Substitutions in a nanobody directed against a DNA-binding helix-turn-helix protein

The target is a DNA-binding helix-turn-helix protein, possibly a single domain of it: MKNSKTNHRNLRDMSNEPENNLKSEIGKRIRAQREGLKLSRQFVAEQLGVALSTLQAWENEDREPSATHILKLSECLKVSVEWLITGDEKTESLQLPASISSSTAVDVQGNHVDLEEFVFVPRYNVSASAGYGAWNDDESPMFTVSFRRYWVINHLKADPRKLSVISVVGDSMMGVLNDKDIILVNHDDRDPREGIYVIRLDSQLLVKRVQRLPGSQLRISSTNPAFEPFIIDLDNIPSDFDVVGKVVWYGRVI

The starting nanobody, numbered sequentially along its chain, is: EVQLLESGGGEVQPGGSLRLSCAASGFTISSYNMHWYRQAPGKQREWVSTIREDGSINYAESVKGRFTISRDNAKNTLYLQMSSLRAEDTAVYYCARDSRPFHLTPVWGQGTLVTVKP

All structures and outcomes here are computed, and none has been measured in the laboratory.

For binder Tyr32 to Met, predicted binding is flat. Neither side chain at this CDR1 position holds a contact with the target. The starting nanobody remains the template, the best design so far, from which each mutant is made and against which it is judged.

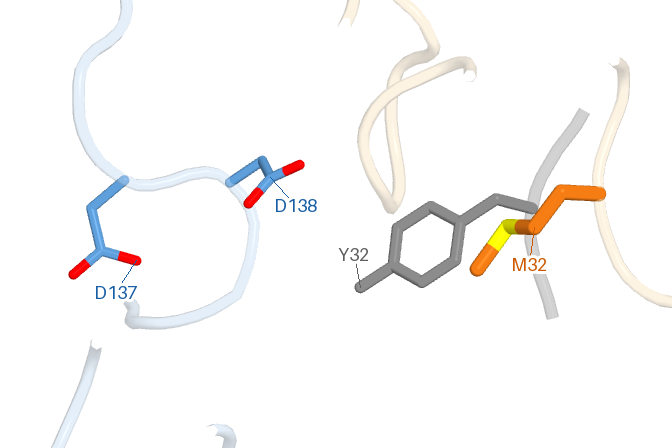
Tyr32 to Met, with the old side chain gray, the new one orange and target Asp137 and Asp138 blue. Throughout, dashed lines are the polar contacts of just the one model drawn; only those that persist from model to model count as bonds in the text.

Once Asn33 to Asp and Phe102 to Arg are made, the modelled interaction is undermined, and the mutant cannot be placed reliably. In the template, Asn33 of CDR1 hydrogen-bonds to target Asp242, while Phe102 of CDR3 lies against target Tyr124, Val126, Ile166, His187, Leu205 and Val244. Either an acid facing an acid or a charge on this largely hydrophobic patch could be responsible.

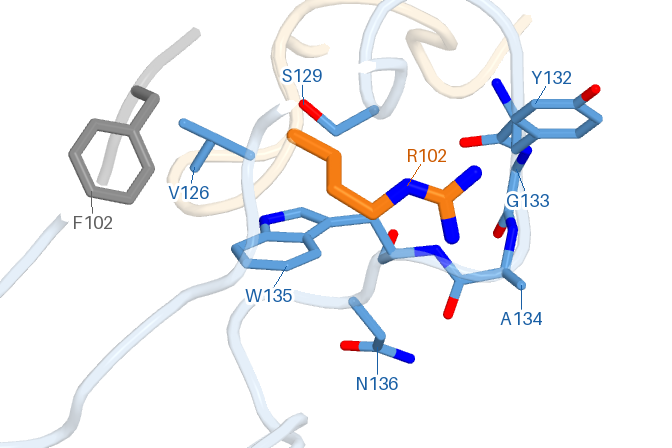
Phe102 to Arg, overlaid on the template's pose, with target Val126, Tyr132 and Trp135.

If the binder undergoes His103 to Asn, its complex is expected to form more readily. Both CDR3 residues hydrogen-bond to target Asp242 and, through their own backbone, to target Arg200. The unchanged contacts do not explain the gain, though the smaller amide may fit more easily. This mutant becomes the template.

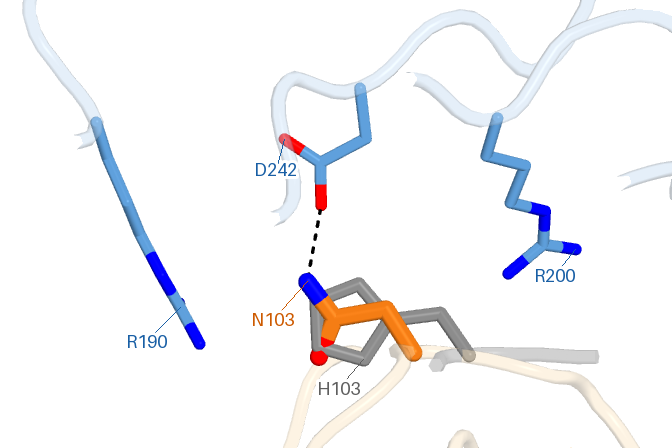
His103 to Asn with target Arg190, Arg200 and Asp242.

Against the target, Ile29 to Val with Arg100 to Ser makes for a far worse predicted binder, with no dependable binding mode. Ile29 of CDR1 has no lasting contact, and Arg100 of CDR3 only grazes target Trp135 and Glu139, so the contacts leave the loss unexplained.

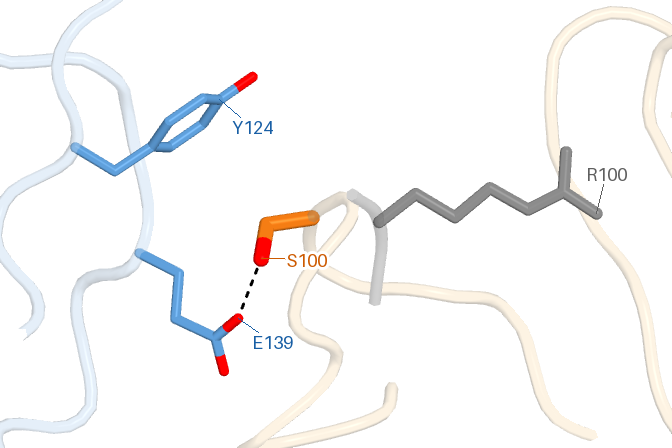
Arg100 to Ser with target Tyr124 and Glu139.

The binder with Asn58 to Ala is a weaker predicted hit than the template. Asn58 of CDR2 rests against target Ile237, and alanine, probably too short to reach, loses that contact. New packing between binder Pro101 and target Glu139 does not compensate.

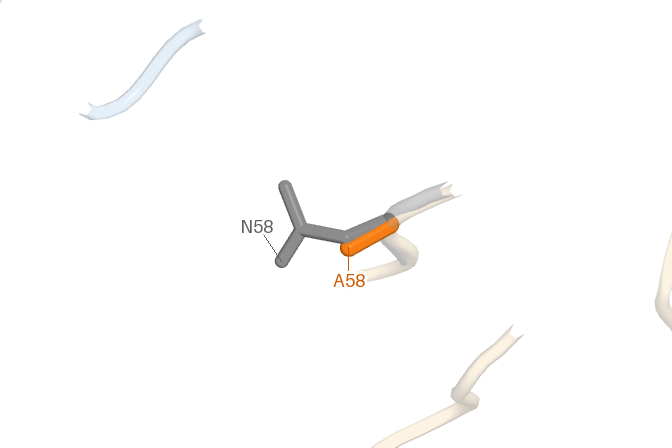
Asn58 to Ala, with the template overlaid on the new pose and no target residue near enough to draw.

For Ser31 to Asp with Pro106 to Leu, computed binding is about level. Position 31 stays free of the target, and CDR3 position 106 loses its faint contact with target Gly133 and Trp135. The nanobody shifts, breaking the hydrogen bond from its Tyr37 to target Asp240 and the salt bridge from its Asp98 to target Arg200. In apparent exchange, binder Arg52 meets target Ile237, and target Asp138 gains a salt bridge with binder Arg97 and a hydrogen bond with the binder's Arg100 backbone.

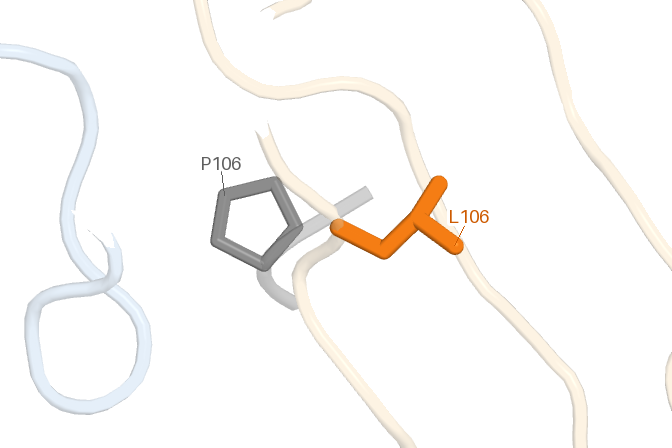
Pro106 to Leu, with the template overlaid on the new pose and no target residue in range.

Once Pro106 to Leu is made alone, the predicted interaction is preserved. Leucine again finds no stable partner, and the pose moves at the cost of the same Tyr37 and Asp98 bonds. Binder Arg52 and Asn58 now hydrogen-bond to the target backbone at Pro238 and Ile237, respectively, perhaps offsetting the loss. The template is retained.

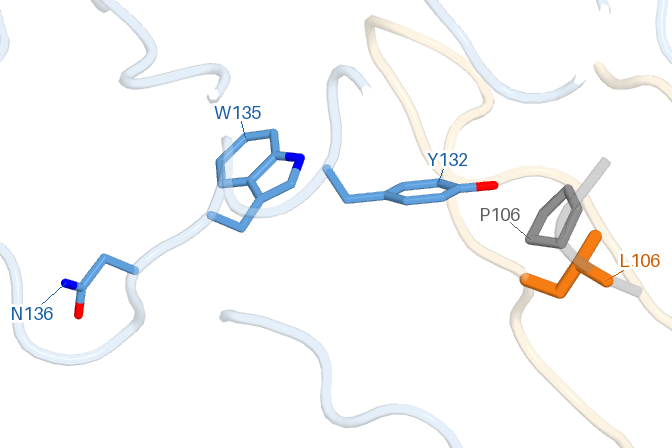
Pro106 to Leu with target Tyr132, Trp135 and Asn136.

If the binder undergoes Ser99 to His and Pro106 to Ser, the complex is predicted to form about as readily. Both CDR3 positions, previously marginal, now engage: His99 lies against target Tyr124 and Glu139 and hydrogen-bonds to the latter's backbone, while Ser106 also bonds to Glu139. The extra contacts bring no clear benefit, and neither substitution is kept.

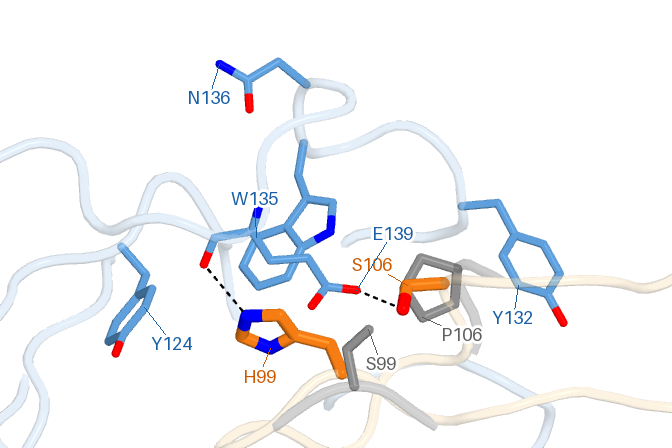
Ser99 to His and Pro106 to Ser with target Tyr124, Trp135 and Glu139.

Arg52 to Ile with Thr105 to Gln makes for a much worse modelled binder, whose placement is uncertain. Arg52 of CDR2 only skims target Ile237, Phe241 and Asp242, whereas Thr105 of CDR3 hydrogen-bonds to target Arg200. The longer glutamine may spoil that bond, or the lost positive charge near Asp242 may matter.

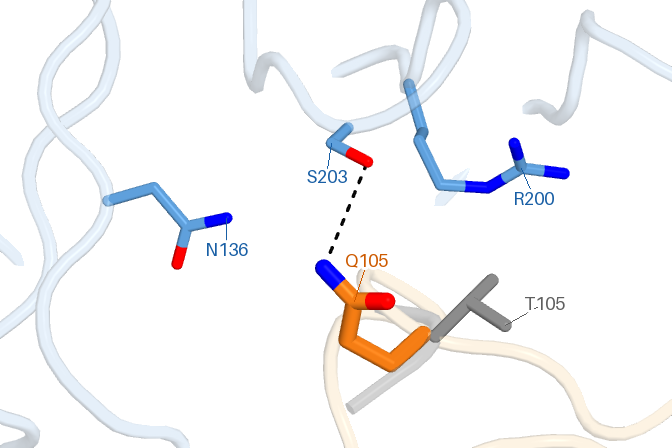
Thr105 to Gln with target Asn136, Arg200 and Ser203.

The binder with Arg100 to Ser alone is a far weaker predicted hit and has no convincing pose. The earlier loss therefore does not require Ile29 to Val. Arginine may help in this template through attraction to target Glu139, although their direct contact is slight.

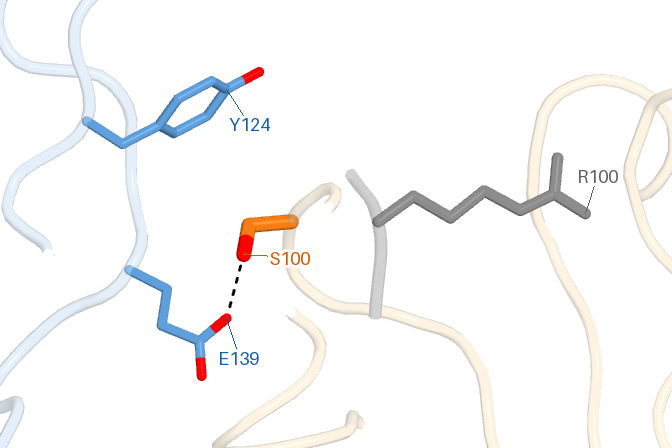
Arg100 to Ser beside target Tyr124 and Glu139.

For Asn33 to Met with Asn103 to Trp, predicted binding is sharply down, and no reliable complex emerges. Asn33 now only brushes target Asp242, but Asn103 bonds to both that residue and target Arg200. A bulky indole plausibly disrupts this polar site, though methionine may contribute.

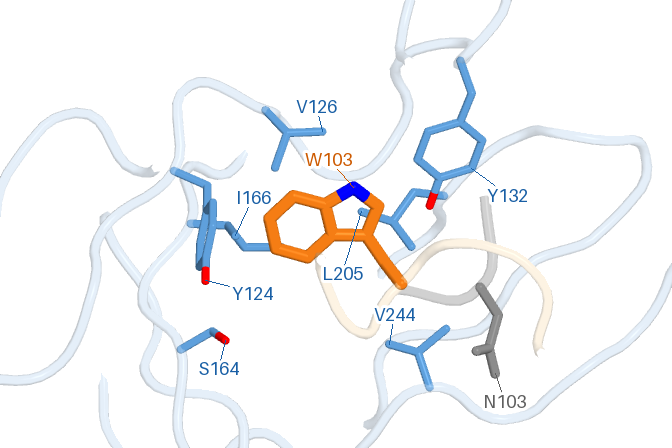
Asn103 to Trp with target Tyr124, Val126, Ile166, Leu205 and Val244.

Once Arg97 to Asn and Val107 to Ser are made, the computed interaction is severely undermined and the pose is uncertain. Neither original residue holds a target contact, so the cause may be indirect, such as lost support at the base of CDR3.

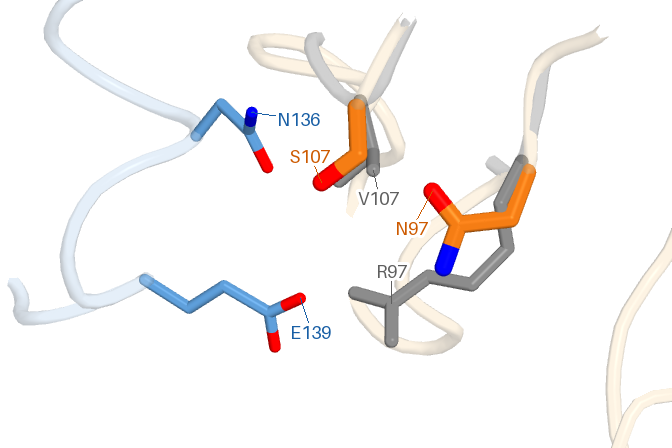
Arg97 to Asn and Val107 to Ser, overlaid on the template's pose, with target Asn136 and Glu139.

If the binder undergoes Arg52 to Leu, the complex is expected to form less readily. Leucine loses arginine's light contacts, and the nanobody moves, separating its Tyr37, Asn58 and Asp98 from target Asp240, Ile237 and Arg200, respectively. With the isoleucine mutant, this suggests that aliphatic residues replace Arg52 poorly.

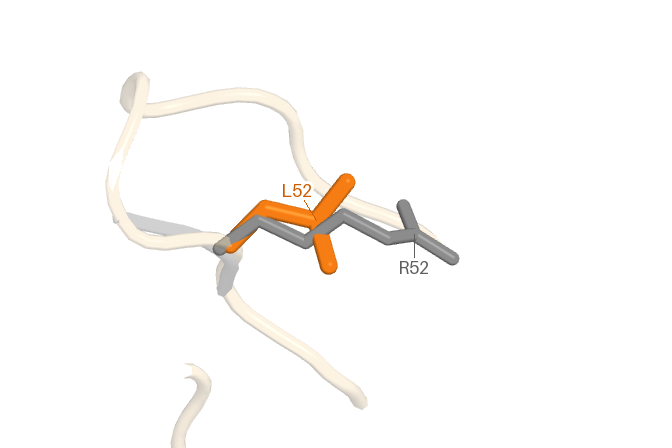
Arg52 to Leu, with the template overlaid on the new pose and no target residue close enough to show.

Against the target, Arg100 to Ser with Pro106 to Leu makes for a far better predicted binder. In a shifted pose, Leu106 packs against target Arg200 and Ser203, while Ser100 merely grazes target Glu139. Framework Tyr37 gains packing with target Ser203 and Asp240, and framework Trp47 with target Pro238. Binder Pro101 leaves target Tyr124 and His187, and binder Phe102 leaves target Val126. Alone, the serine is very harmful and the leucine neutral, so the gain needs both. Possibly the smaller serine permits a loop arrangement that only pays when leucine anchors it. This mutant becomes the template.

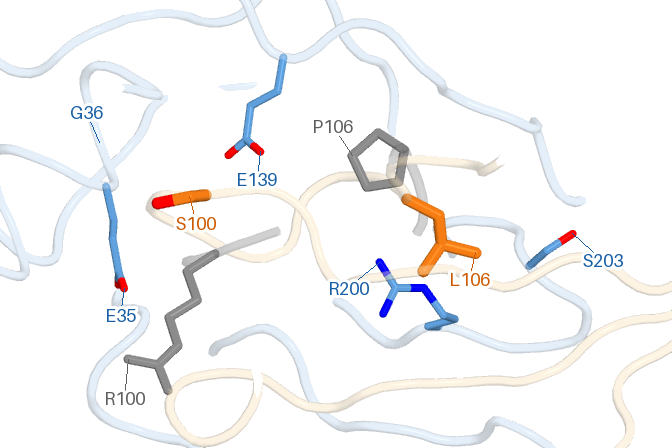
Pro106 to Leu and Arg100 to Ser, with the earlier binder overlaid on the new pose, and target Glu139, Arg200 and Ser203.

The binder with Asn103 to Ile is a weaker predicted hit than this template. Isoleucine rests on target Asp242 and Val244 but loses the hydrogen bonds to target Arg200 and Asp242. The pose also changes, and binder Ser99, Phe102 and Leu104 lose contacts with target Glu139. Nonpolar packing seems a poor exchange for hydrogen bonding between these charged residues.

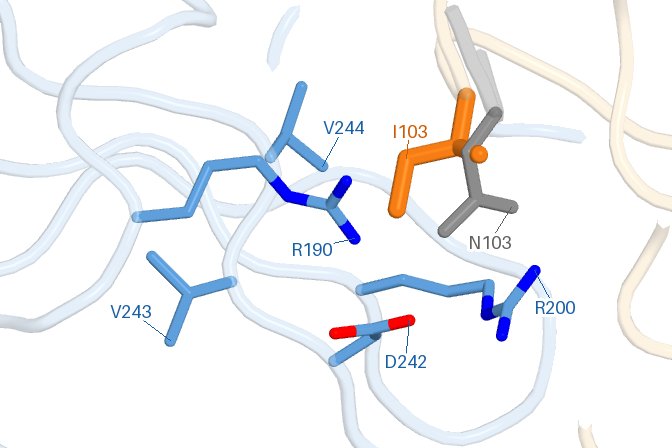
Asn103 to Ile with target Arg200, Asp242 and Val244.

For Gly26 to Ala, predicted binding is flat. This CDR1 position gives up a glancing, apparently dispensable contact with target Leu39 and Ser40, while binder Asn58 gains a hydrogen bond to the backbone of target Ile237. Glycine is retained.

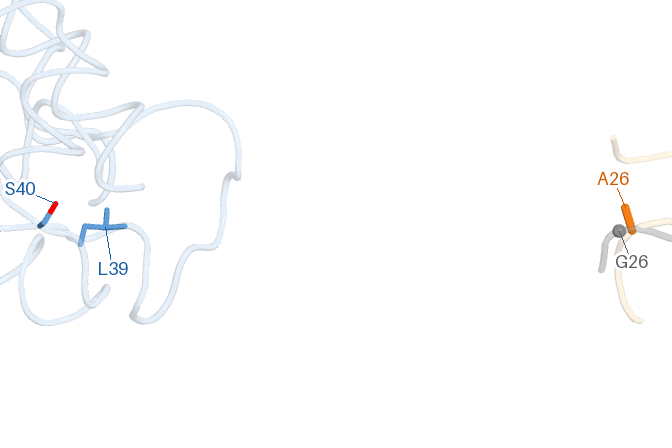
Gly26 to Ala with target Leu39 and Ser40.

Once Thr28 to Tyr and Ser31 to Asn are made, the modelled interaction is preserved as in the template. Neither CDR1 position engages the target steadily before or after, and new packing of binder Gln110 on target Trp135 brings no evident advantage.

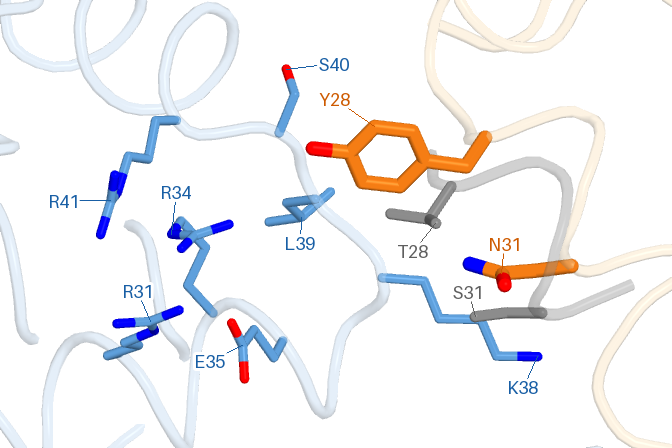
Thr28 to Tyr and Ser31 to Asn with target Arg31, Arg34, Glu35 and Lys38.

The best design carries His103 to Asn, Arg100 to Ser and Pro106 to Leu, has a confidently modelled interface and is predicted to bind far better than the starting nanobody.

Its sequence is: EVQLLESGGGEVQPGGSLRLSCAASGFTISSYNMHWYRQAPGKQREWVSTIREDGSINYAESVKGRFTISRDNAKNTLYLQMSSLRAEDTAVYYCARDSSPFNLTLVWGQGTLVTVKP

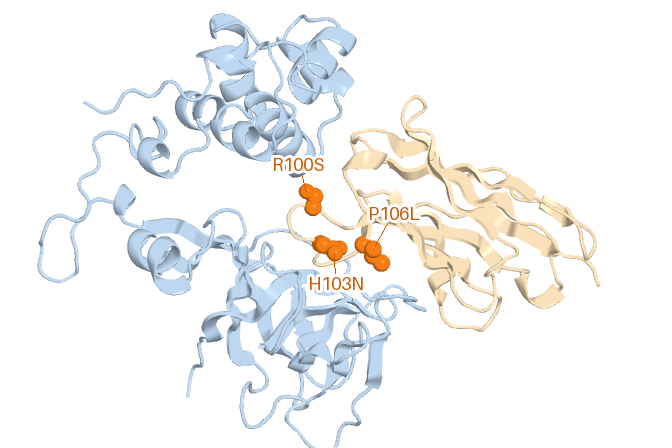
The final complex, with the target pale blue, the binder pale orange and the substituted side chains as orange spheres.

The predictions favor an interface carried by CDR3 and the adjoining framework. Hydrophobic side chains suit binder positions 102 and 104, where phenylalanine covers target Tyr124, Lys162, Ser164 and His187, and leucine reaches target Tyr124, Val126 and Ile166. A compact polar amide at 103 links target Arg200 and Asp242, an acid at 98 pairs with Arg200, and small hydroxyl-bearing residues at 99 and 105 bond to target Glu139 and Asn136. The framework aromatics Tyr37 and Trp47 cover target Pro238 to Asp240, and Trp108 meets target Trp135 and Ser203. Leucine at 106 is favored together with serine at 100.

The predictions disfavor binder Ser100 without Leu106, isoleucine at 103, leucine at 52 and alanine at 58. Paired substitutions argue more tentatively against a charge at 102, bulk at 103 and replacing Arg97 and Val107. The CDR1 substitutions tried at 26, 28, 31 and 32 offer no clear predicted gain.